User: What surface does the binder cover? The target is a helix-turn-helix DNA binding domain protein from Caudoviricetes, possibly just one domain of it.

Target sequence: METTWTDDTPDNSTIGRTPAQIEALIDELKANPGKWAVYSEHVSRGAARQRVHSLKSSPSYADYPLIWRTKRTEPGNVHAPVQVLVCWAAE

Starting minibinder sequence: QSIEDLIDELARQVEEIIRANGEASERRLRLVNRIVDGYRRGASAEELVRIEDEEGEQEEADAAEGAGAPADFAIPNIIDVILVRIADAANQ

Advisor: It covers a target helix bearing R45, G46, R49, Q50 and H53, a strand with R69, T70 and R72, and a loop from P75 to H79. The binder's third helix lays acidic side chains against the arginines, while its fourth reaches the target's helix and loop. Every structure here is computed, and every verdict on binding is a prediction from it, not a measurement.

User: Each trial alters the best binder so far, the reference. In the model, does the replacement E46→D, in the third helix, tighten or loosen the complex?

Advisor: Neither; the modelled complex is about as tight. The shorter acid still rests on the target's G76, which the binder's R50 now also contacts. The reference stays.

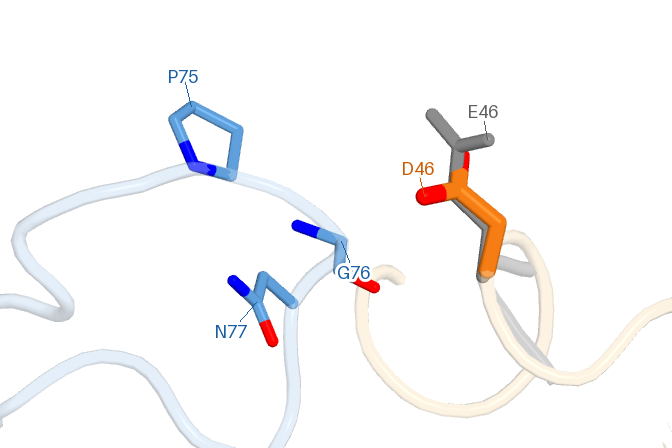
E46→D beside the target's P75, G76 and N77, with the old side chain gray, the new one orange and target residues blue. Each close-up shows one of several predicted models, with close polar atoms joined by dashes; some don't hold up in repeat predictions, and the text doesn't count them.

User: Does E46→H reduce the binder's hold?

Advisor: No, the predicted hold is essentially unaffected. Histidine keeps the contact with the target's G76 and hydrogen bonds to the backbone of its P75, but the binder's R50 loses its packing there. Gain and loss may cancel, and E46 stays.

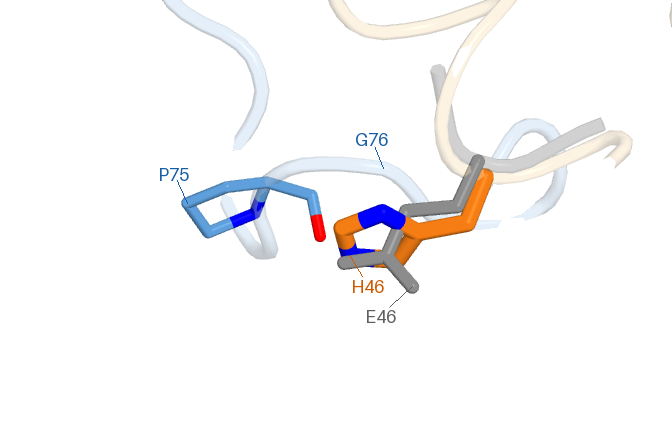
E46→H with the target's P75 and G76.

User: Any binding penalty from P76→L, in the fourth helix?

Advisor: None; it's a predicted bonus. Proline only grazes the target's R49, whereas leucine packs against both R49 and G46. Glycine has no side chain, so it probably leaves room for leucine to settle against the target helix. L76 joins the reference.

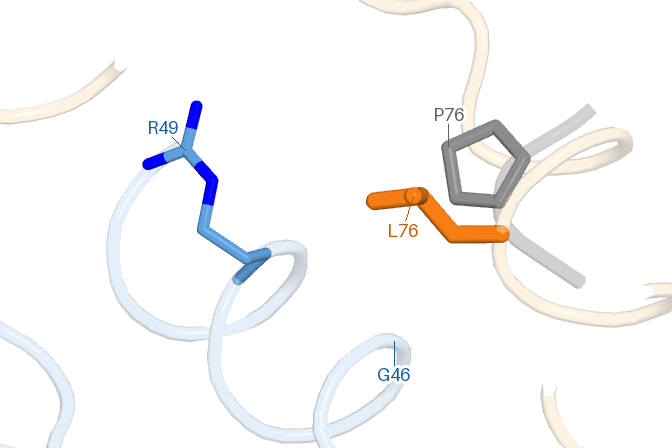
P76→L with the target's G46 and R49.

User: Do V49→L and N77→L together tighten or loosen the complex?

Advisor: Neither, by prediction. The binder's residue 49 keeps the target's G76 and V78 but trades R72 for N77. The binder's L77 settles on the target's G46, which asparagine only brushed. Elsewhere, the binder's A87 gains packing on the target's V78 and its D53 loses packing on R72. The exchange seems even, and neither replacement is kept.

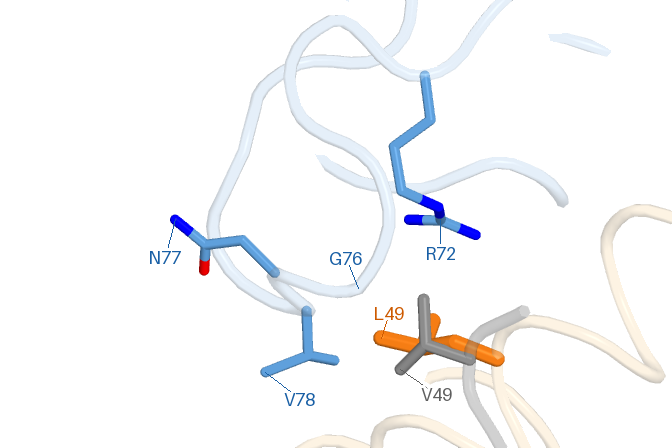
V49→L with the target's R72, G76, N77 and V78.

User: Do G56→R and E59→D, both in the third helix, reduce the hold?

Advisor: Yes, the predicted hold is greatly reduced. Arginine packs on the target's R45, which glycine scarcely reached, but brings positive charge near its R49. The shortened acid at 59 loses its salt bridge to that same R49. The binder's F73, L76 and D80 each lose a contact too. Repulsion and lost charge pairing are both plausible causes, and the pair is dropped.

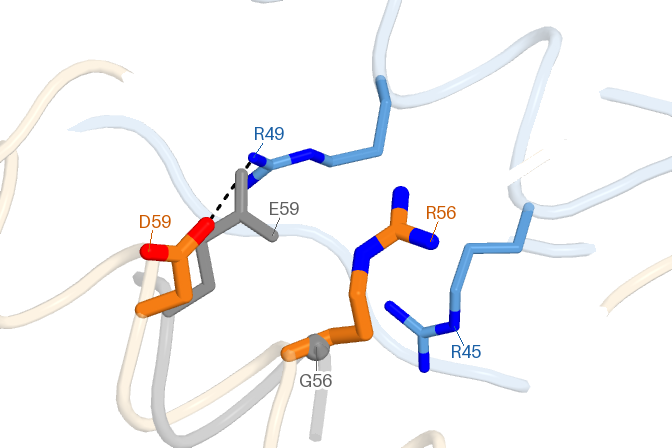
G56→R and E59→D with the target's R45 and R49.

User: Any penalty from R50→G with E52→K?

Advisor: Yes, a large predicted penalty, and the model cannot place the binder reliably. In the reference, the binder's E52 packs on the target's R45 and forms a salt bridge with R72, while its R50 skims the target's loop. Lysine might repel those arginines, and glycine might destabilize the helix, but there are no dependable new contacts to check. Neither is kept.

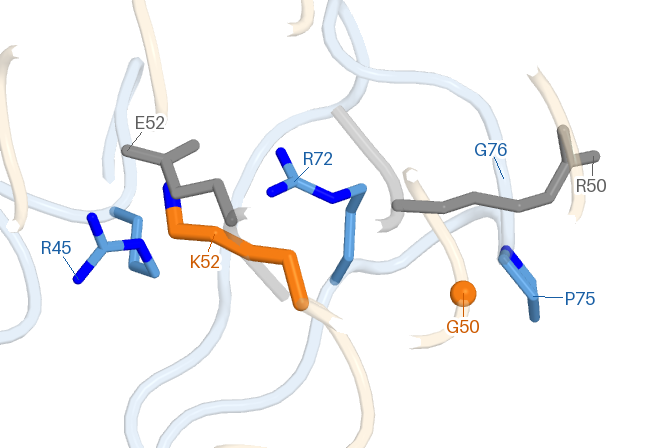
E52→K and R50→G with the target's R45, R72, P75 and G76.

User: Do R28→L, in the second helix, and E46→K tighten or loosen the complex?

Advisor: They loosen the modelled complex greatly. Leucine removes a positive charge near the target's R49 but makes no lasting contact. Lysine retains only a faint touch on the target's G76, and the binder's L76 slips off the target's G46. A charge reversal facing an arginine-rich surface is a possible cause, though the two replacements cannot be separated. The reference stands.

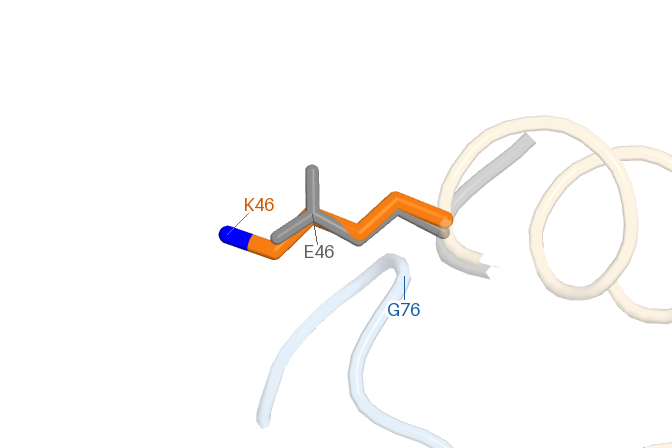
E46→K with the target's G76.

User: Do E46→L and E59→R reduce the hold?

Advisor: Yes, the predicted hold falls sharply, and the binder shifts position. Leucine still lies on the target's G76, but residue 59 gives up its salt bridge with the target's R49 and lands on I67. The binder picks up contacts with the target's T70 and K71, while its V49 leaves R72 and its E60 loses R69 and the T70 backbone. Both trials that break the E59 bridge fare badly, suggesting it matters, though neither isolates it. The pair is discarded.

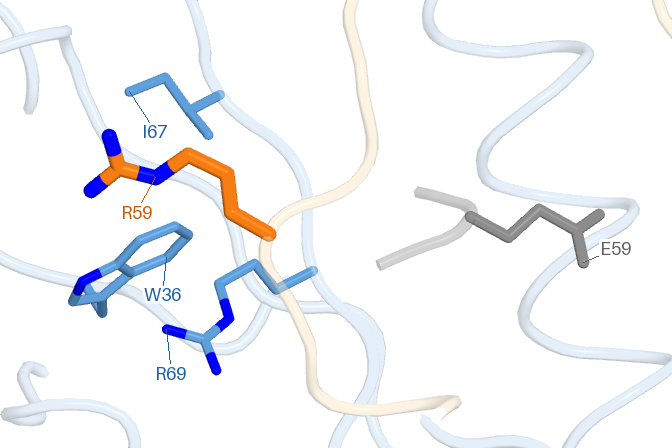
E59→R with the target's W36, I67 and R69, the old binder superimposed on the new pose.

User: Any penalty from E46→M with V84→I?

Advisor: None predicted, and no bonus either. Methionine only brushes the target's P75 and G76, where glutamate packed on G76. Isoleucine, in the fourth helix, meets the target's V78 as valine did, so either branched hydrophobic side chain seems to serve. The reference is unchanged.

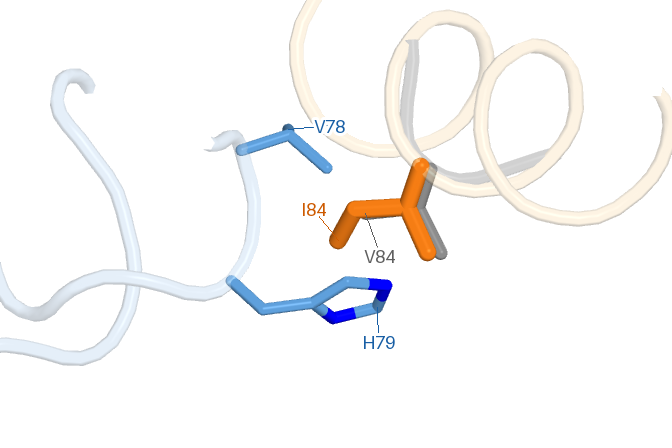
V84→I with the target's V78 and H79.

User: Do R50→T and D53→Q tighten or loosen the complex?

Advisor: They loosen the modelled complex. The binder's residue 50 has little contact with the target's loop either way. Its D53, however, forms salt bridges with the target's R45 and R72, and neutral glutamine keeps only packing on R45. Losing both bridges is the likelier cause, and the pair is set aside.

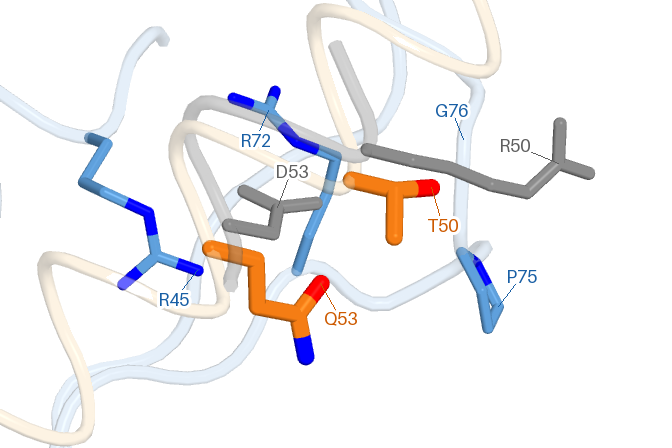
D53→Q and R50→T with the target's R45, R72, P75 and G76.

User: Do E52→Y and E60→Y reduce the hold?

Advisor: No, the predicted hold is about the same. Y52 keeps packing on the target's R45 without the salt bridge to R72. Y60 gives up packing on the target's R69 and T70, along with hydrogen bonds to T70, and lies against R49 instead. Aromatic rings against arginines may make up for the lost polar contacts. Both glutamates stay for now.

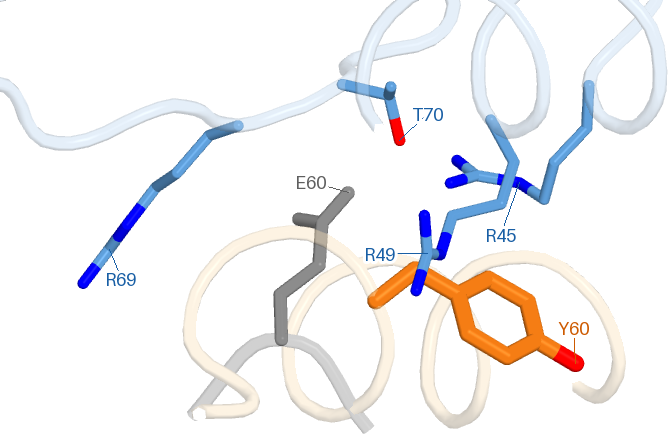
E60→Y with the target's R45, R49, R69 and T70.

User: Any penalty from V49→K with D88→H?

Advisor: Yes, a heavy predicted penalty, with no trustworthy placement of the binder. In the reference, the binder's V49 nestles among the target's R72, G76 and V78, and its D88 hydrogen bonds to H79. Lysine would put positive charge in a snug spot beside an arginine, which may explain the result. Neither replacement is kept.

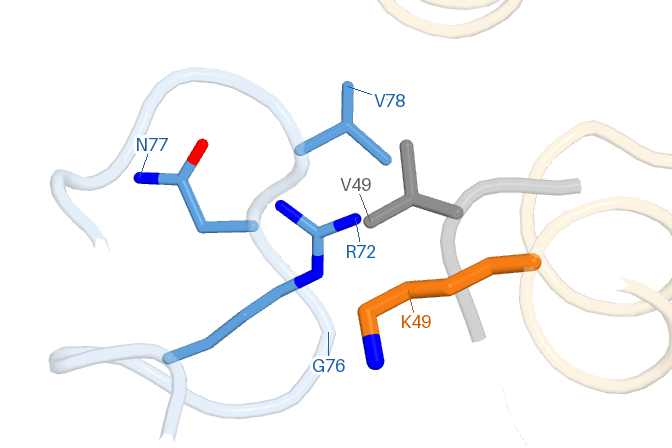
V49→K with the target's R72, G76, N77 and V78.

User: Do E52→M and G56→V tighten or loosen the complex?

Advisor: They tighten the modelled complex. Methionine gives up the salt bridge to the target's R72 but still packs on R45. Valine fills space that glycine left open, contacting the target's R45 and R49, and the binder's E57 gains a salt bridge with R45. An arginine's stem is hydrocarbon, so nonpolar side chains can plausibly lie along it while acids meet its tip. Both replacements enter the reference and share the credit.

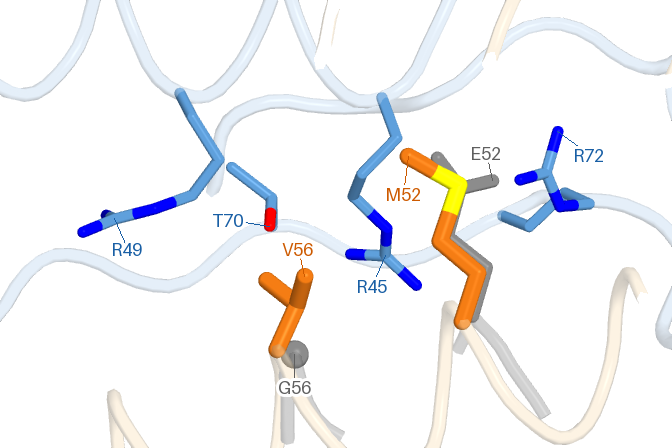
E52→M and G56→V with the target's R45, R49, T70 and R72.

User: Do V56→E and N77→Y reduce the hold?

Advisor: No, the predicted hold hardly moves. Glutamate keeps packing on the target's R45 and swaps packing on R49 for a salt bridge. Tyrosine covers the target's G46, A47 and Q50, which asparagine only skimmed, and hydrogen bonds to Q50. The contacts don't explain why these additions bring no gain. The reference stays.

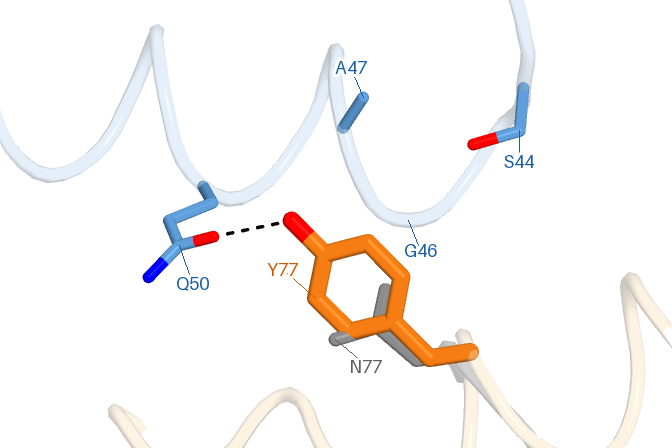
N77→Y with the target's S44, G46, A47 and Q50.

User: Any penalty from G68→E, in a loop, with I78→L, in the fourth helix?

Advisor: None; the prediction is a bonus. Glycine lightly touched the target's H53, glutamate makes no consistent contact, and neither side chain at 78 engages the target. Contacts therefore don't explain the gain, which might come from the binder's own shape or its added negative charge. Both are carried forward.

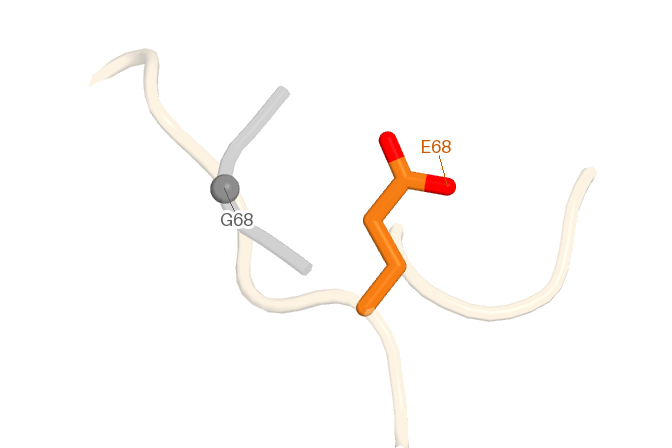
G68→E, with the old binder superimposed on the new pose and no target residue near enough to draw.

User: Does D88→S tighten or loosen the complex?

Advisor: Neither; the modelled complex is about as tight. Serine loses the hydrogen bond to the target's H79, so that bond seems dispensable. This also points toward V49→K in the earlier trial with D88→H, although histidine could cause trouble of its own. D88 stays.

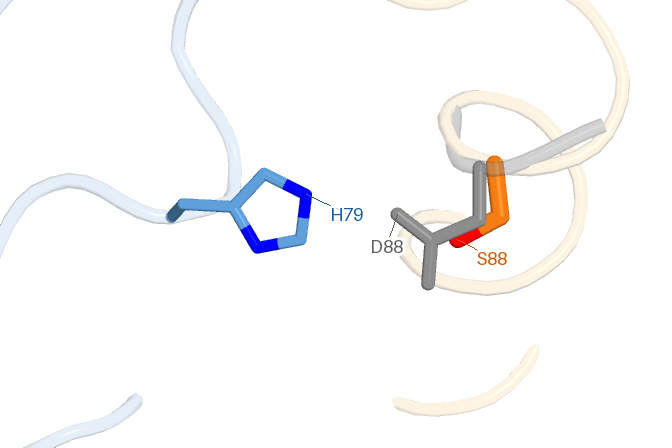
D88→S with the target's H79.

User: Do M52→E and L76→F reduce the hold?

Advisor: Yes, the predicted hold is reduced. Glutamate restores the salt bridge to the target's R72, but phenylalanine contacts only R49, losing leucine's fit against G46. The binder's D53 and E60 also lose packing on the target's R45 and R49, respectively. The ring may fit less well, or methionine may be missed. Neither replacement is kept.

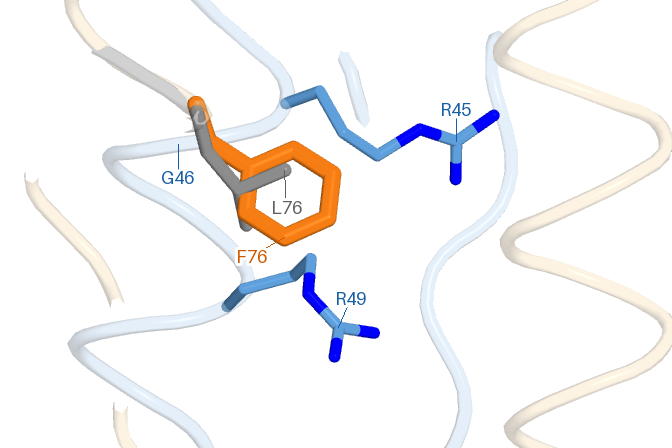
L76→F with the target's R45, G46 and R49.

User: Any penalty from E46→N?

Advisor: None predicted, and no bonus either. Asparagine rests on the target's G76 as glutamate does, so this contact apparently needs no negative charge. The reference stands.

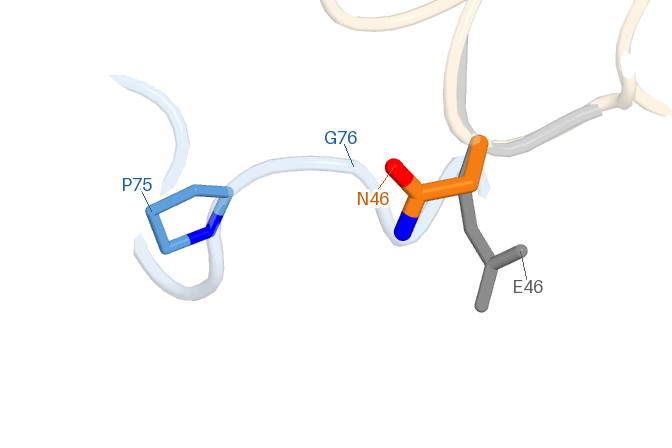
E46→N with the target's P75 and G76.

User: Which design is best overall?

Advisor: The one carrying P76→L, E52→M, G56→V, G68→E and I78→L. It is predicted to bind far better than the start, with a confidently modelled interface.

Final sequence: QSIEDLIDELARQVEEIIRANGEASERRLRLVNRIVDGYRRGASAEELVRIMDEEVEQEEADAAEGAEAPADFAILNLIDVILVRIADAANQ

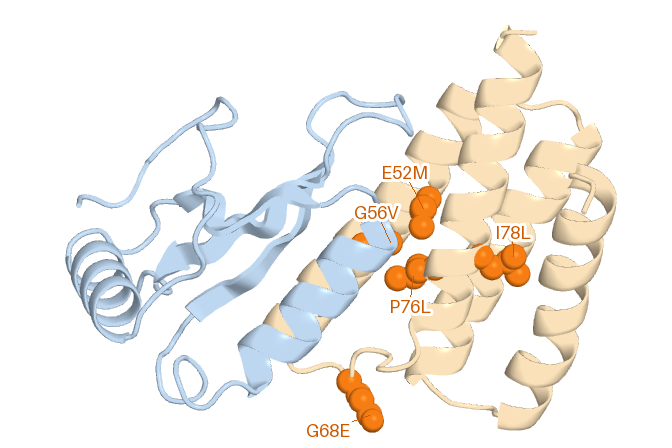
The whole final complex, with the target pale blue, the binder pale orange and side chains that differ from the start as orange spheres.

User: What does this target want from a binder?

Advisor: The predictions favor acids and nonpolar packing together around the target's arginines. The binder's D53 pairs with the target's R45 and R72, its E57 with R45, and its E59 and E60 with R49. Alongside them, the binder's M52 and V56 pack on R45, with V56 also reaching R49. Glutamate at 56 and tyrosines at 52 and 60 are tolerated in the pairs tried.

On the target's helix, leucine at binder position 76 gives the only gain traced to a single replacement, flanked by F73 and the hydrogen-bonding D80. Against the target's V78, modest hydrophobic side chains suit binder positions 49 and 84. Position 46 accepts several polar residues, and 88 can lose its hydrogen bond. E68 and L78 are favored together, without steady target contact.

The predictions disfavor new lysines or arginines at binder positions 46, 49, 52, 56 and 59, losing the salt bridges of D53 or E59, and phenylalanine at 76. Each of those warnings comes from paired replacements, so the overall pattern is firmer than the verdict on any one position.